Side-chain substitutions in a nanobody against methylated-DNA--protein-cysteine methyltransferase

The starting design is a 112-residue nanobody (VHH) modelled against a methylated-DNA--protein-cysteine methyltransferase from the Patescibacteria group, possibly just one domain of it.

Target sequence: MPRKNKEETRVGFRQLVEEAVRQIPKGQTRSYKEVATMVGCPKGARAVARIMANNYDLSVPCHRVIKSDGRLGGYNRGGERKKREILLAEGWVPGN

Starting nanobody: EVQLVESGGGLVQAGGSLRLSCVASGITISGKPMAWYRQPPGNERDWVATIIRSSTRYADSVKGRFTVSRDNAKNTLYLQMNSLEPEDTATYYCWDMSPKIWGQGTLVTVSS

The predicted pose of the binder on its target:
């Protein structure tokens, strides 16, 4: 008697993180901790950062995810300098 | 201003059901990431469920018993809770990714 509990909208942690990041509007940012909290892993900011560092899917705007203290962190397509350029071009205003 | 207001909590017997509501104002929740968290008495907030567009995930402790959904016309997020157990006793919060926007919560008490 097999008992398989299949979830109908089964998505992995990585996919859910990517979907959360896709919802960050142009000109805005969210922290790695905020994304981690949204996807059910509030202590998982490092895991989110790792996913973003390995992301080459242009539909996932990983440049919009920054550190909780407002520092940009890394960016896999040109480092922090390039990340800042893209954010400013999108209308981002540094700071709170 | 963005506001999230939870309701629908109360006292319920073990095995019973409740539906929680979270009404959003100042923001349209359609398609946006939304989550339910709960805080048992004397404990930290624990994740319950997340919905992003049509994708959902649940904490292992509530899988098969709780269902998150939303009604875009009413700008409302729901948590249907079935087969409630005393361990589900907590204040339940809805949340969007804005770190300033937690609701005040709605208390669910499940008695034996």
């Amino acid at each position: 008697m097999p008992r398989k509990n299949k979830e109908e909208t089964r998505v992995g942690f990585r996919q859910l993180v990517e979907e959360a990041v896709r919802q960050i509007p142009k000109g805005q940012t969210r922290s790695y901790k905020e994304v981690a909290t949204m996807v059910g892993c509030p202590k998982g900011a490092r895991a989110v950062a790792r996913i973003m560092a390995n992301n080459y899917d242009l539909s996932v705007p990983c440049h919009r995810v920054i550190k909780s203290d407002g520092r940009l962190g890394g960016y896999n397509r040109g480092g922090e300098r390039k990340k800042r350029e893209i954010l400013l071009a999108e209308g981002w205003v540094p700071g709170n | 201003e963005v506001q999230l207001v939870e309701s629908g909590g109360g006292l319920v017997q073990a095995g019973g059901s409740l539906r929680l509501s979270c009404v959003a104002s100042g923001i349209t929740i359609s398609g946006k990431p939304m989550a339910w968290y709960r805080q048992p008495p004397g404990n930290e907030r624990d994740w319950v469920a997340t919905i992003i567009r049509s994708s959902t995930r649940y904490a292992d402790s509530v899988k098969g018993r709780f269902t998150v959904s939303r009604d875009n016309a009413k700008n409302t997020l729901y948590l249907q809770m079935n087969s409630l157990e005393p361990e589900d006793t907590a204040t339940y919060y809805c949340w969007d990714m804005s770190p300033k926007i937690w609701g005040q919560g709605t208390l669910v008490t499940v008695s034996s």

Every structure and change in binding here comes from prediction, with nothing measured. Numbering runs sequentially along each chain, not by an antibody scheme, and all substitutions are in the binder.

The nanobody sits across two helical stretches of the target. In CDR2, its Ile52 lies against target Leu16, Glu19, Ala20 and Gln23. Binder Pro33, Ala35, Thr50, Trp95 and Met97 gather around target Met38. From the framework, Tyr37 hydrogen-bonds to the backbone of target Thr37, and Trp47 covers target Val39 and Gly40. Each mutant is compared with the parent, meaning the best design so far.

1. S55L replaces a CDR2 serine that touches target Val11 and hydrogen-bonds to Glu19. Predicted binding is stronger, and this mutant becomes the parent. The leucine rests against target Thr9, Val11 and Glu19, while binder Arg53 gains a salt bridge to Glu19. Probably the larger side chain buries more nonpolar surface while the arginine takes over as the glutamate's polar partner.

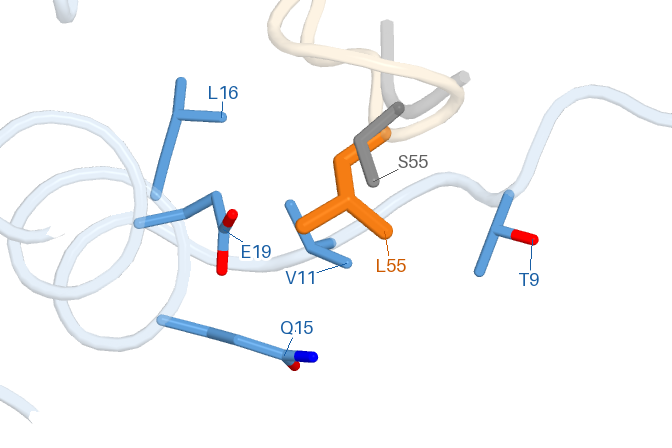
S55L with target Thr9, Val11, Gln15, Leu16 and Glu19; close-ups show the old side chain in gray, the new one in orange and target residues in blue. In every panel, a dashed line is a polar contact in that particular model; some don't hold up in repeat predictions, and the text doesn't count them.

2. D96Y puts an aromatic ring in place of a CDR3 aspartate that only grazes target Met38. The mutant underperforms in silico. Tyrosine engages Met38 no better, although binder Arg53 and Ser98 gain contact with target Glu19 and Arg30, respectively. These contacts do not explain the decline.

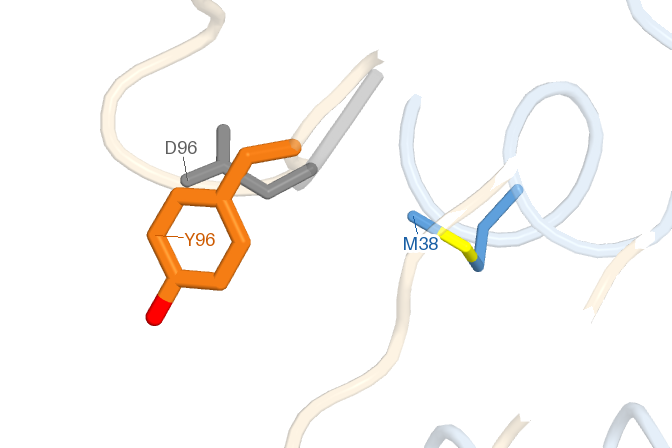
D96Y beside target Met38.

3. L55N exchanges the leucine lying against target Thr9, Val11 and Glu19 for a polar residue of similar size. The modelled interaction gets weaker. Asparagine keeps only a faint contact with Glu19, and the salt bridge from binder Arg53 disappears, suggesting that leucine's nonpolar character matters as well as its bulk.

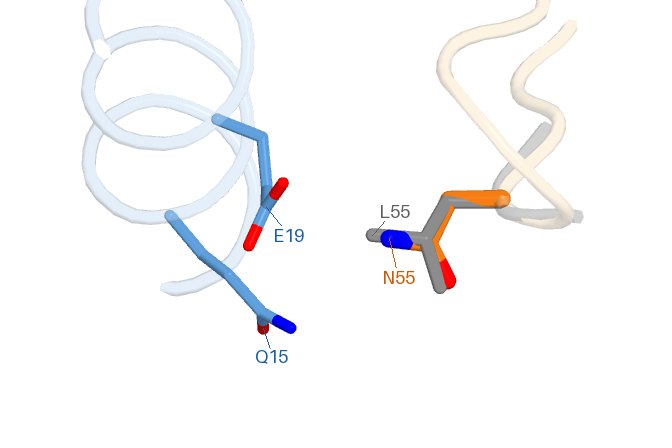
L55N near target Gln15 and Glu19, with the old binder overlaid on the new pose.

4. M97Q+P99K changes two CDR3 residues: the methionine contacts target Arg30, Val35 and Met38, and the proline brushes Glu34. The pair is predicted to stabilize the complex, so both join S55L in the parent. Gln97 touches only target Met38 and Lys99 has no lasting partner, but binder Lys100 now forms a salt bridge with target Glu34. That pairing may outweigh the contacts binder Tyr37 and Trp95 lose with target Thr37. Neither substitution can be credited alone.

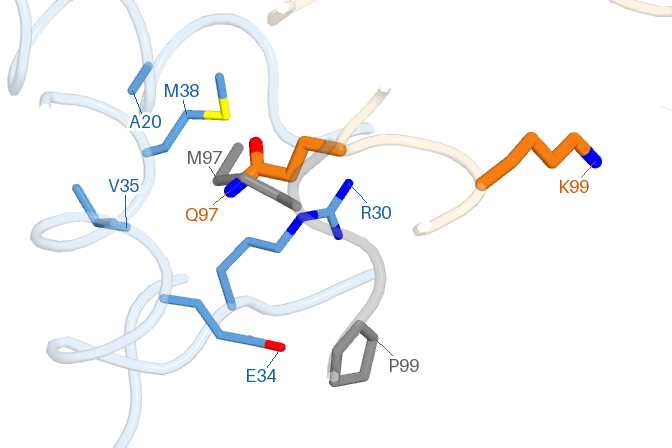
M97Q+P99K with target Ala20, Arg30, Glu34, Val35 and Met38.

5. Q97F+K99R alters the same positions, where the glutamine meets target Met38 and the lysine has no regular contact. Predicted binding is about the same, and the parent stays. Phe97 still meets Met38, and Arg99 finds no steady partner. Binder Thr50 and Trp95 lose their packing against target Met38, as does binder Pro33 against target Gln23; perhaps the ring makes up for these losses.

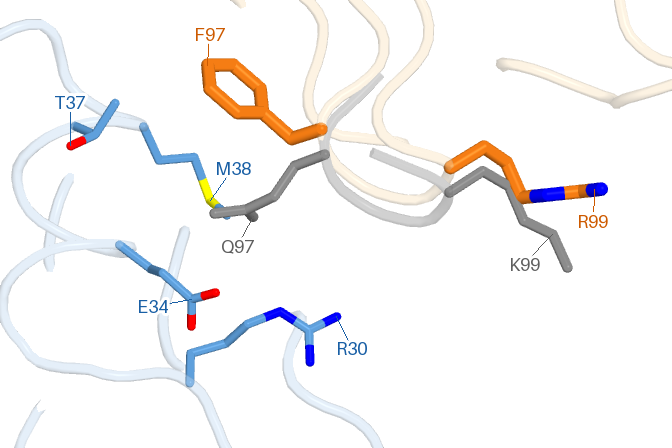
Q97F+K99R with target Arg30, Glu34, Thr37 and Met38.

6. R53S+S98N removes the CDR2 arginine that leans on and salt-bridges to target Glu19, and enlarges a CDR3 serine just within reach of target Arg30. Predicted binding is much weaker. Ser53 hydrogen-bonds to target Gln23 and Asn98 to target Arg30; binder Tyr37 regains target Thr37, and binder Glu44 pairs with target Lys43. The lost Glu19 bridge is a plausible cost, though this mutant cannot separate the two substitutions.

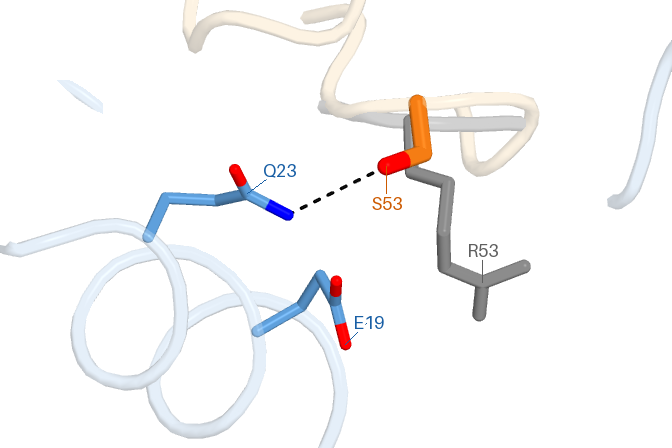
R53S with target Glu19 and Gln23.

7. Q97F alone replaces the glutamine beside target Met38. The modelled interaction is essentially unchanged, and the parent keeps Gln97. The ring contacts Met38, while binder Trp95 loses its contact there and binder Pro33 leaves target Gln23. Extra bulk seems merely to trade one contact for another.

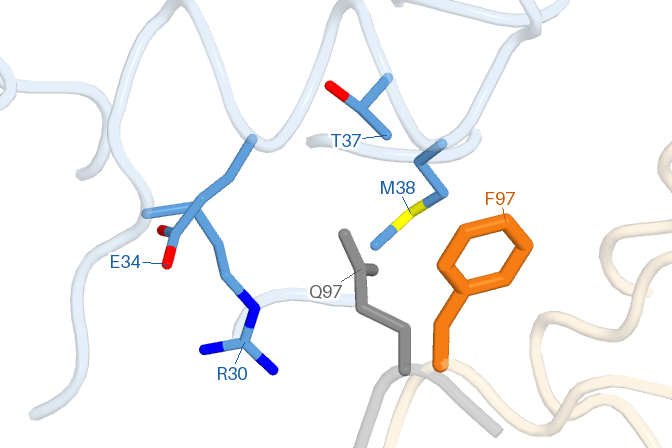
Q97F with target Arg30, Glu34, Thr37 and Met38.

8. R53S by itself shortens the arginine paired with target Glu19. This is expected to hurt. Serine still touches the glutamate but cannot offer it a positive charge, which points to the salt bridge as the useful part of that contact.

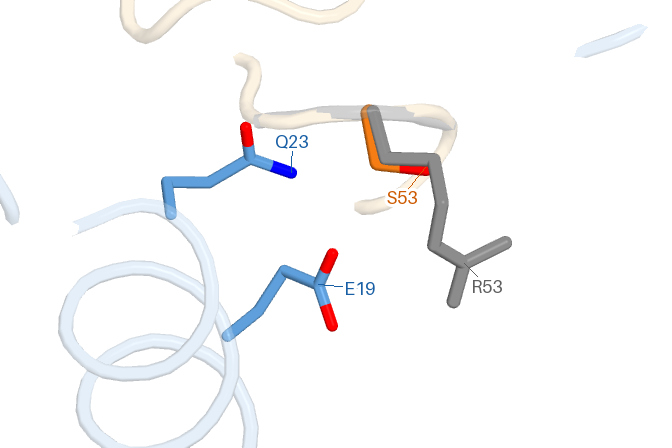
The single substitution R53S beside target Glu19 and Gln23.

9. G31S+I52L changes a CDR1 glycine that skims target Gln23, along with the isoleucine seated on target Leu16, Glu19, Ala20 and Gln23. The mutant underperforms badly in silico, and its position on the target cannot be reliably predicted. Leucine's different branching may fit the helix poorly, or CDR1 may need glycine's flexibility.

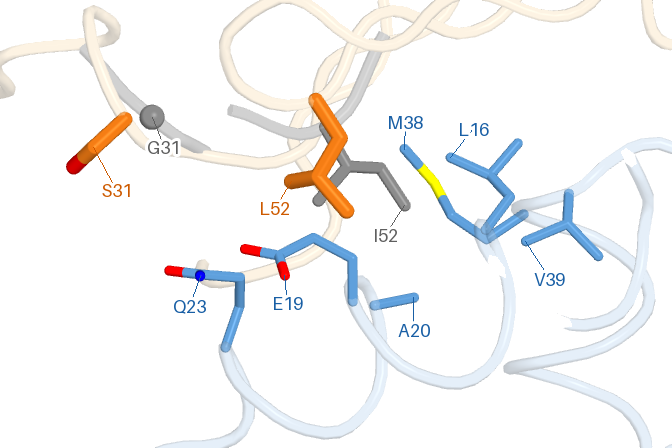
G31S+I52L with target Leu16, Glu19, Ala20, Gln23, Met38 and Val39.

10. M34R introduces a charge at a CDR1 methionine that has only marginal contact with target Met38. It is predicted to destabilize the complex greatly. Arginine is just as marginal, while binder Tyr37 gains a hydrogen bond to the target's Thr37 backbone and binder Arg57 reaches target Gly12. The contacts offer no explanation, but this position usually faces a nanobody's core, where a charge could disturb the fold.

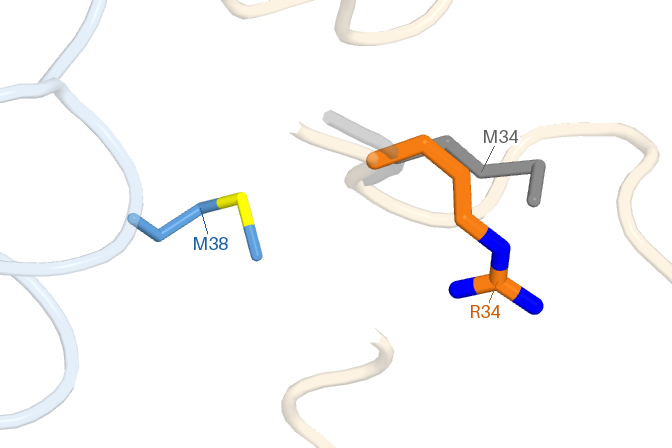
M34R beside target Met38.

11. I52L+K100D reshapes the isoleucine on target Leu16, Glu19, Ala20 and Gln23, and reverses the charge of the CDR3 lysine bridged to target Glu34. The modelled interaction gets far weaker, with no dependable placement of the binder. Aspartate would probably repel Glu34. I52L now appears in two steep declines, which makes it suspect, though neither isolates it.

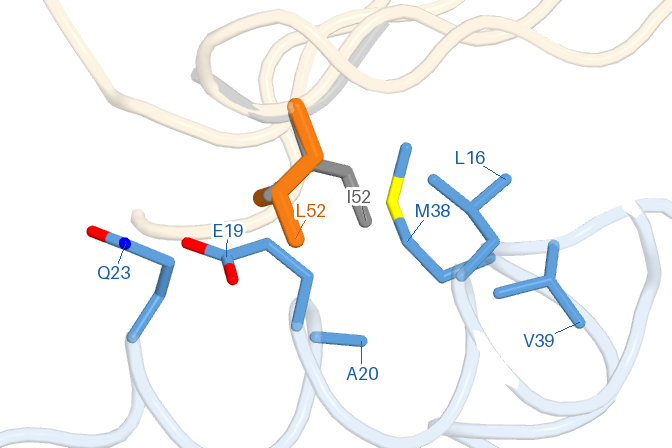
I52L overlaid on the parent's pose, with target Leu16, Glu19, Ala20, Gln23, Met38 and Val39.

12. R57L replaces a CDR2 arginine that, in this parent, lies along target Phe13 and Leu16 and hydrogen-bonds to the backbone of Val39. Predicted binding is far weaker, and the complex is too uncertain to read contacts from. Leucine offers nonpolar surface but lacks arginine's reach and hydrogen-bond donors, which this site likely needs.

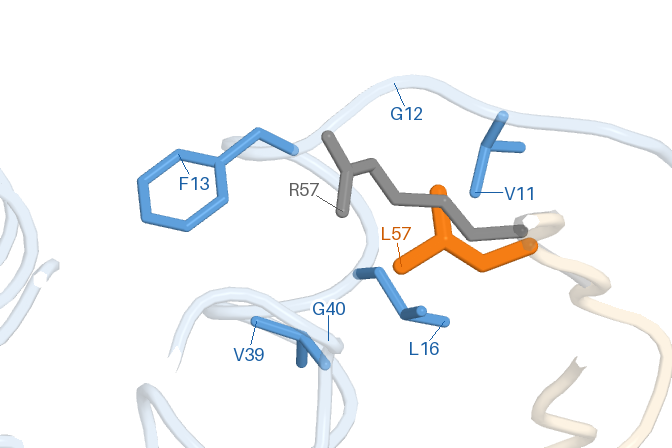
R57L overlaid on the parent's pose, with target Val11, Gly12, Phe13, Leu16, Val39 and Gly40.

13. S98N alone changes the serine at the fringe of target Arg30. In silico, it underperforms the parent. Asparagine does hydrogen-bond to Arg30, but an exposed bond may not repay the cost of displacing water or adjusting the loop. R53S and S98N each carry a predicted penalty, consistent with the larger one when they are combined.

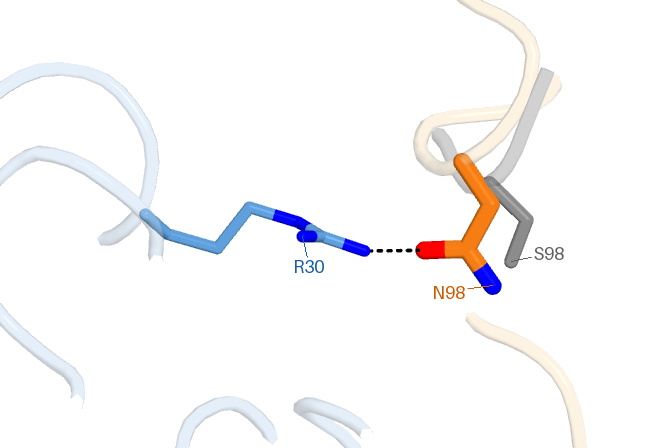
S98N beside target Arg30.

14. L55I+R57Q alters the leucine now touching target Val11, Gln15 and Glu19, plus the arginine spanning target Phe13, Leu16 and the Val39 backbone. The combination is expected to hurt severely, and no trustworthy binding arrangement emerges. Glutamine can donate hydrogen bonds but is shorter and uncharged, so it may be a poor stand-in for arginine. Isoleucine's branching could also contribute.

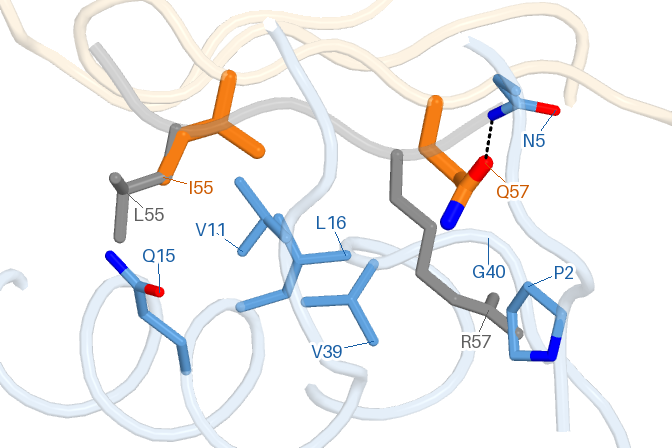
L55I+R57Q with target Pro2, Asn5, Val11, Gln15, Leu16, Val39 and Gly40.

15. P33R swaps the CDR1 proline lying against target Gln23 and Met38 for a long, charged residue. The modelled interaction weakens sharply, leaving the binder's placement in doubt. This spot probably suits a compact, uncharged side chain, and proline may also hold the loop in shape.

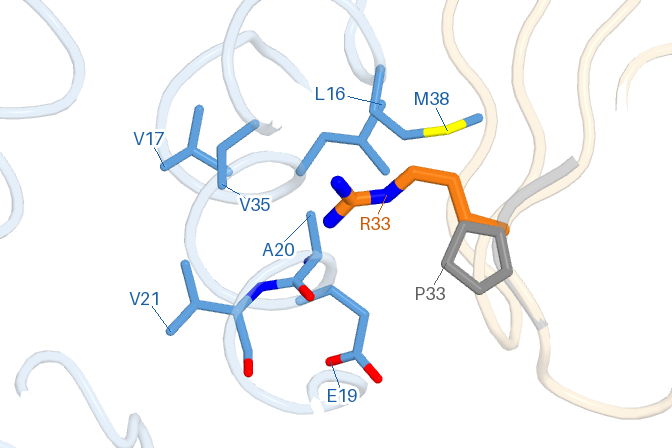
P33R overlaid on the parent's pose, with target Leu16, Val17, Glu19, Ala20, Val21, Val35 and Met38.

16. A35K+I52K puts lysines at a CDR1 alanine lightly touching target Met38 and at the isoleucine covering target Leu16, Glu19, Ala20 and Gln23. A large destabilization of the complex is predicted, without a reliable structure to inspect. Even with target Glu19 nearby, burying long, charged side chains is likely costly, though either lysine could be responsible.

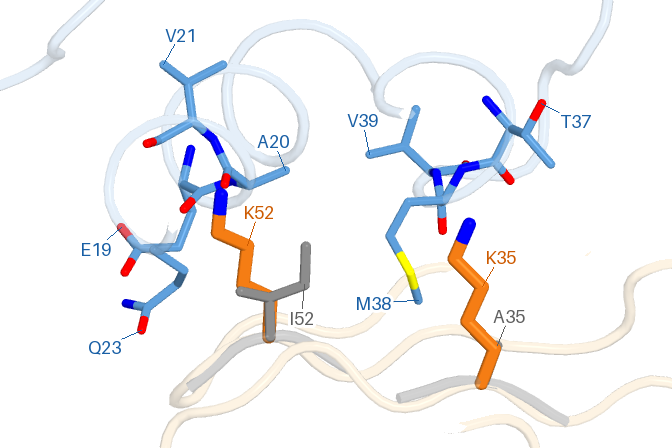
A35K+I52K overlaid on the parent's pose, with target Glu19, Ala20, Val21, Gln23, Thr37, Met38 and Val39.

17. I51Y enlarges a CDR2 isoleucine that scarcely reaches target Glu8. Predicted binding is much weaker. Tyrosine makes no persistent target contact, and binder Thr56 loses a hydrogen bond to the backbone of target Thr9, although binder Tyr37 and Arg57 pick up target Thr37 and Gly12. The ring may crowd the nanobody's interior and shift CDR2.

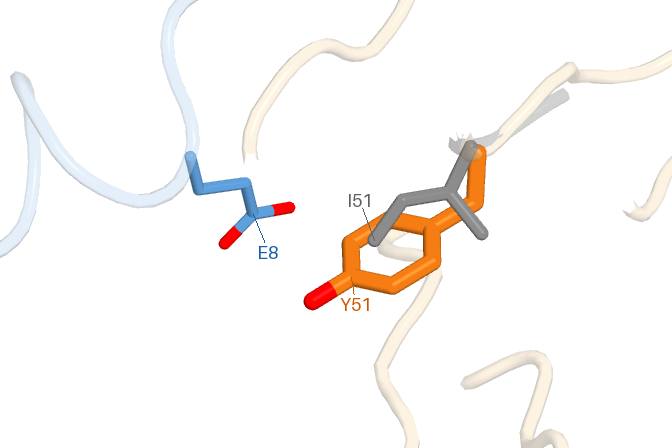
I51Y near target Glu8.

18. R57E reverses the charge of the arginine that contacts target Phe13, Leu16 and the Val39 backbone. The mutant heavily underperforms in silico and cannot be positioned with confidence. Glutamate cannot donate a hydrogen bond to a backbone carbonyl. Together with the leucine and glutamine mutants, this suggests a need for both arginine's length and its donor groups.

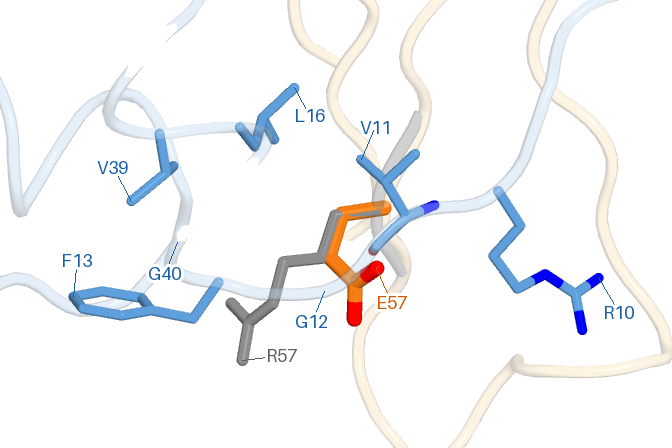
R57E overlaid on the parent's pose, with target Arg10, Val11, Gly12, Phe13, Leu16, Val39 and Gly40.

19. P33D places a short acidic residue where proline meets target Gln23 and Met38. It is expected to hurt a great deal. Aspartate retains both contacts, but binder Ile52 loses target Gln23. Since both charges fare poorly here, the likely cause is charge beside the methionine, loss of proline's rigidity, or both.

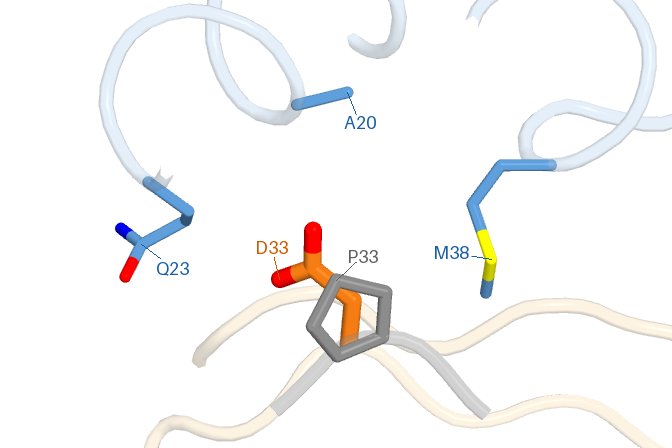
P33D with target Ala20, Gln23 and Met38.

The best design overall is mutant 4, carrying S55L+M97Q+P99K. Its predicted binding is far stronger than that of the starting design, and its interface is modelled with confidence.

Final nanobody: EVQLVESGGGLVQAGGSLRLSCVASGITISGKPMAWYRQPPGNERDWVATIIRSLTRYADSVKGRFTVSRDNAKNTLYLQMNSLEPEDTATYYCWDQSKKIWGQGTLVTVSS

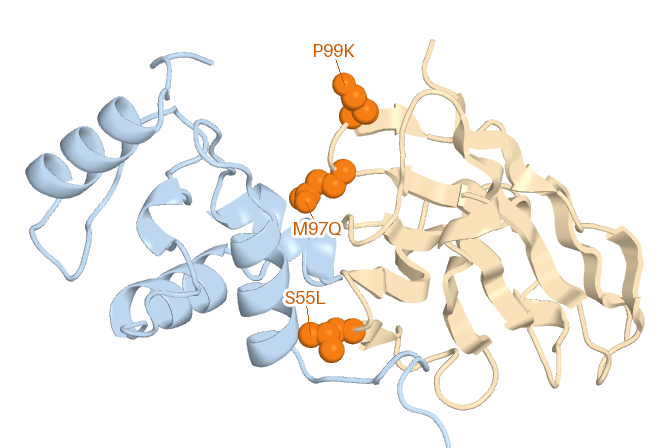
The whole final complex, with the target in pale blue, the binder in pale orange and the side chains of S55L+M97Q+P99K as orange spheres.

Against this target, the predictions favor an interface carried largely by CDR2. They prefer nonpolar leucine at binder position 55 beside target Val11, a positive Arg53 opposite target Glu19, and the long Arg57 reaching past target Phe13 and Leu16 to the Val39 backbone. Binder Ile52 is best kept on the helix face, although it is only ever changed alongside another residue. Binder Ser54 and Thr56 add backbone hydrogen bonds to the target loop around Thr9.

Around target Met38, the models favor uncharged packing from binder Pro33, Thr50 and Trp95, with glutamine and phenylalanine about equal at position 97. Nearby, binder Lys100 complements target Glu34. The predictions argue against charge at binder positions 33 and 34, lysines at 35 and 52 together, tyrosine at 51 or 96, asparagine at 98, and giving up Arg53 or Arg57. They also give no reason to assume that a residue with little target contact is free to change, or that an added hydrogen bond will help.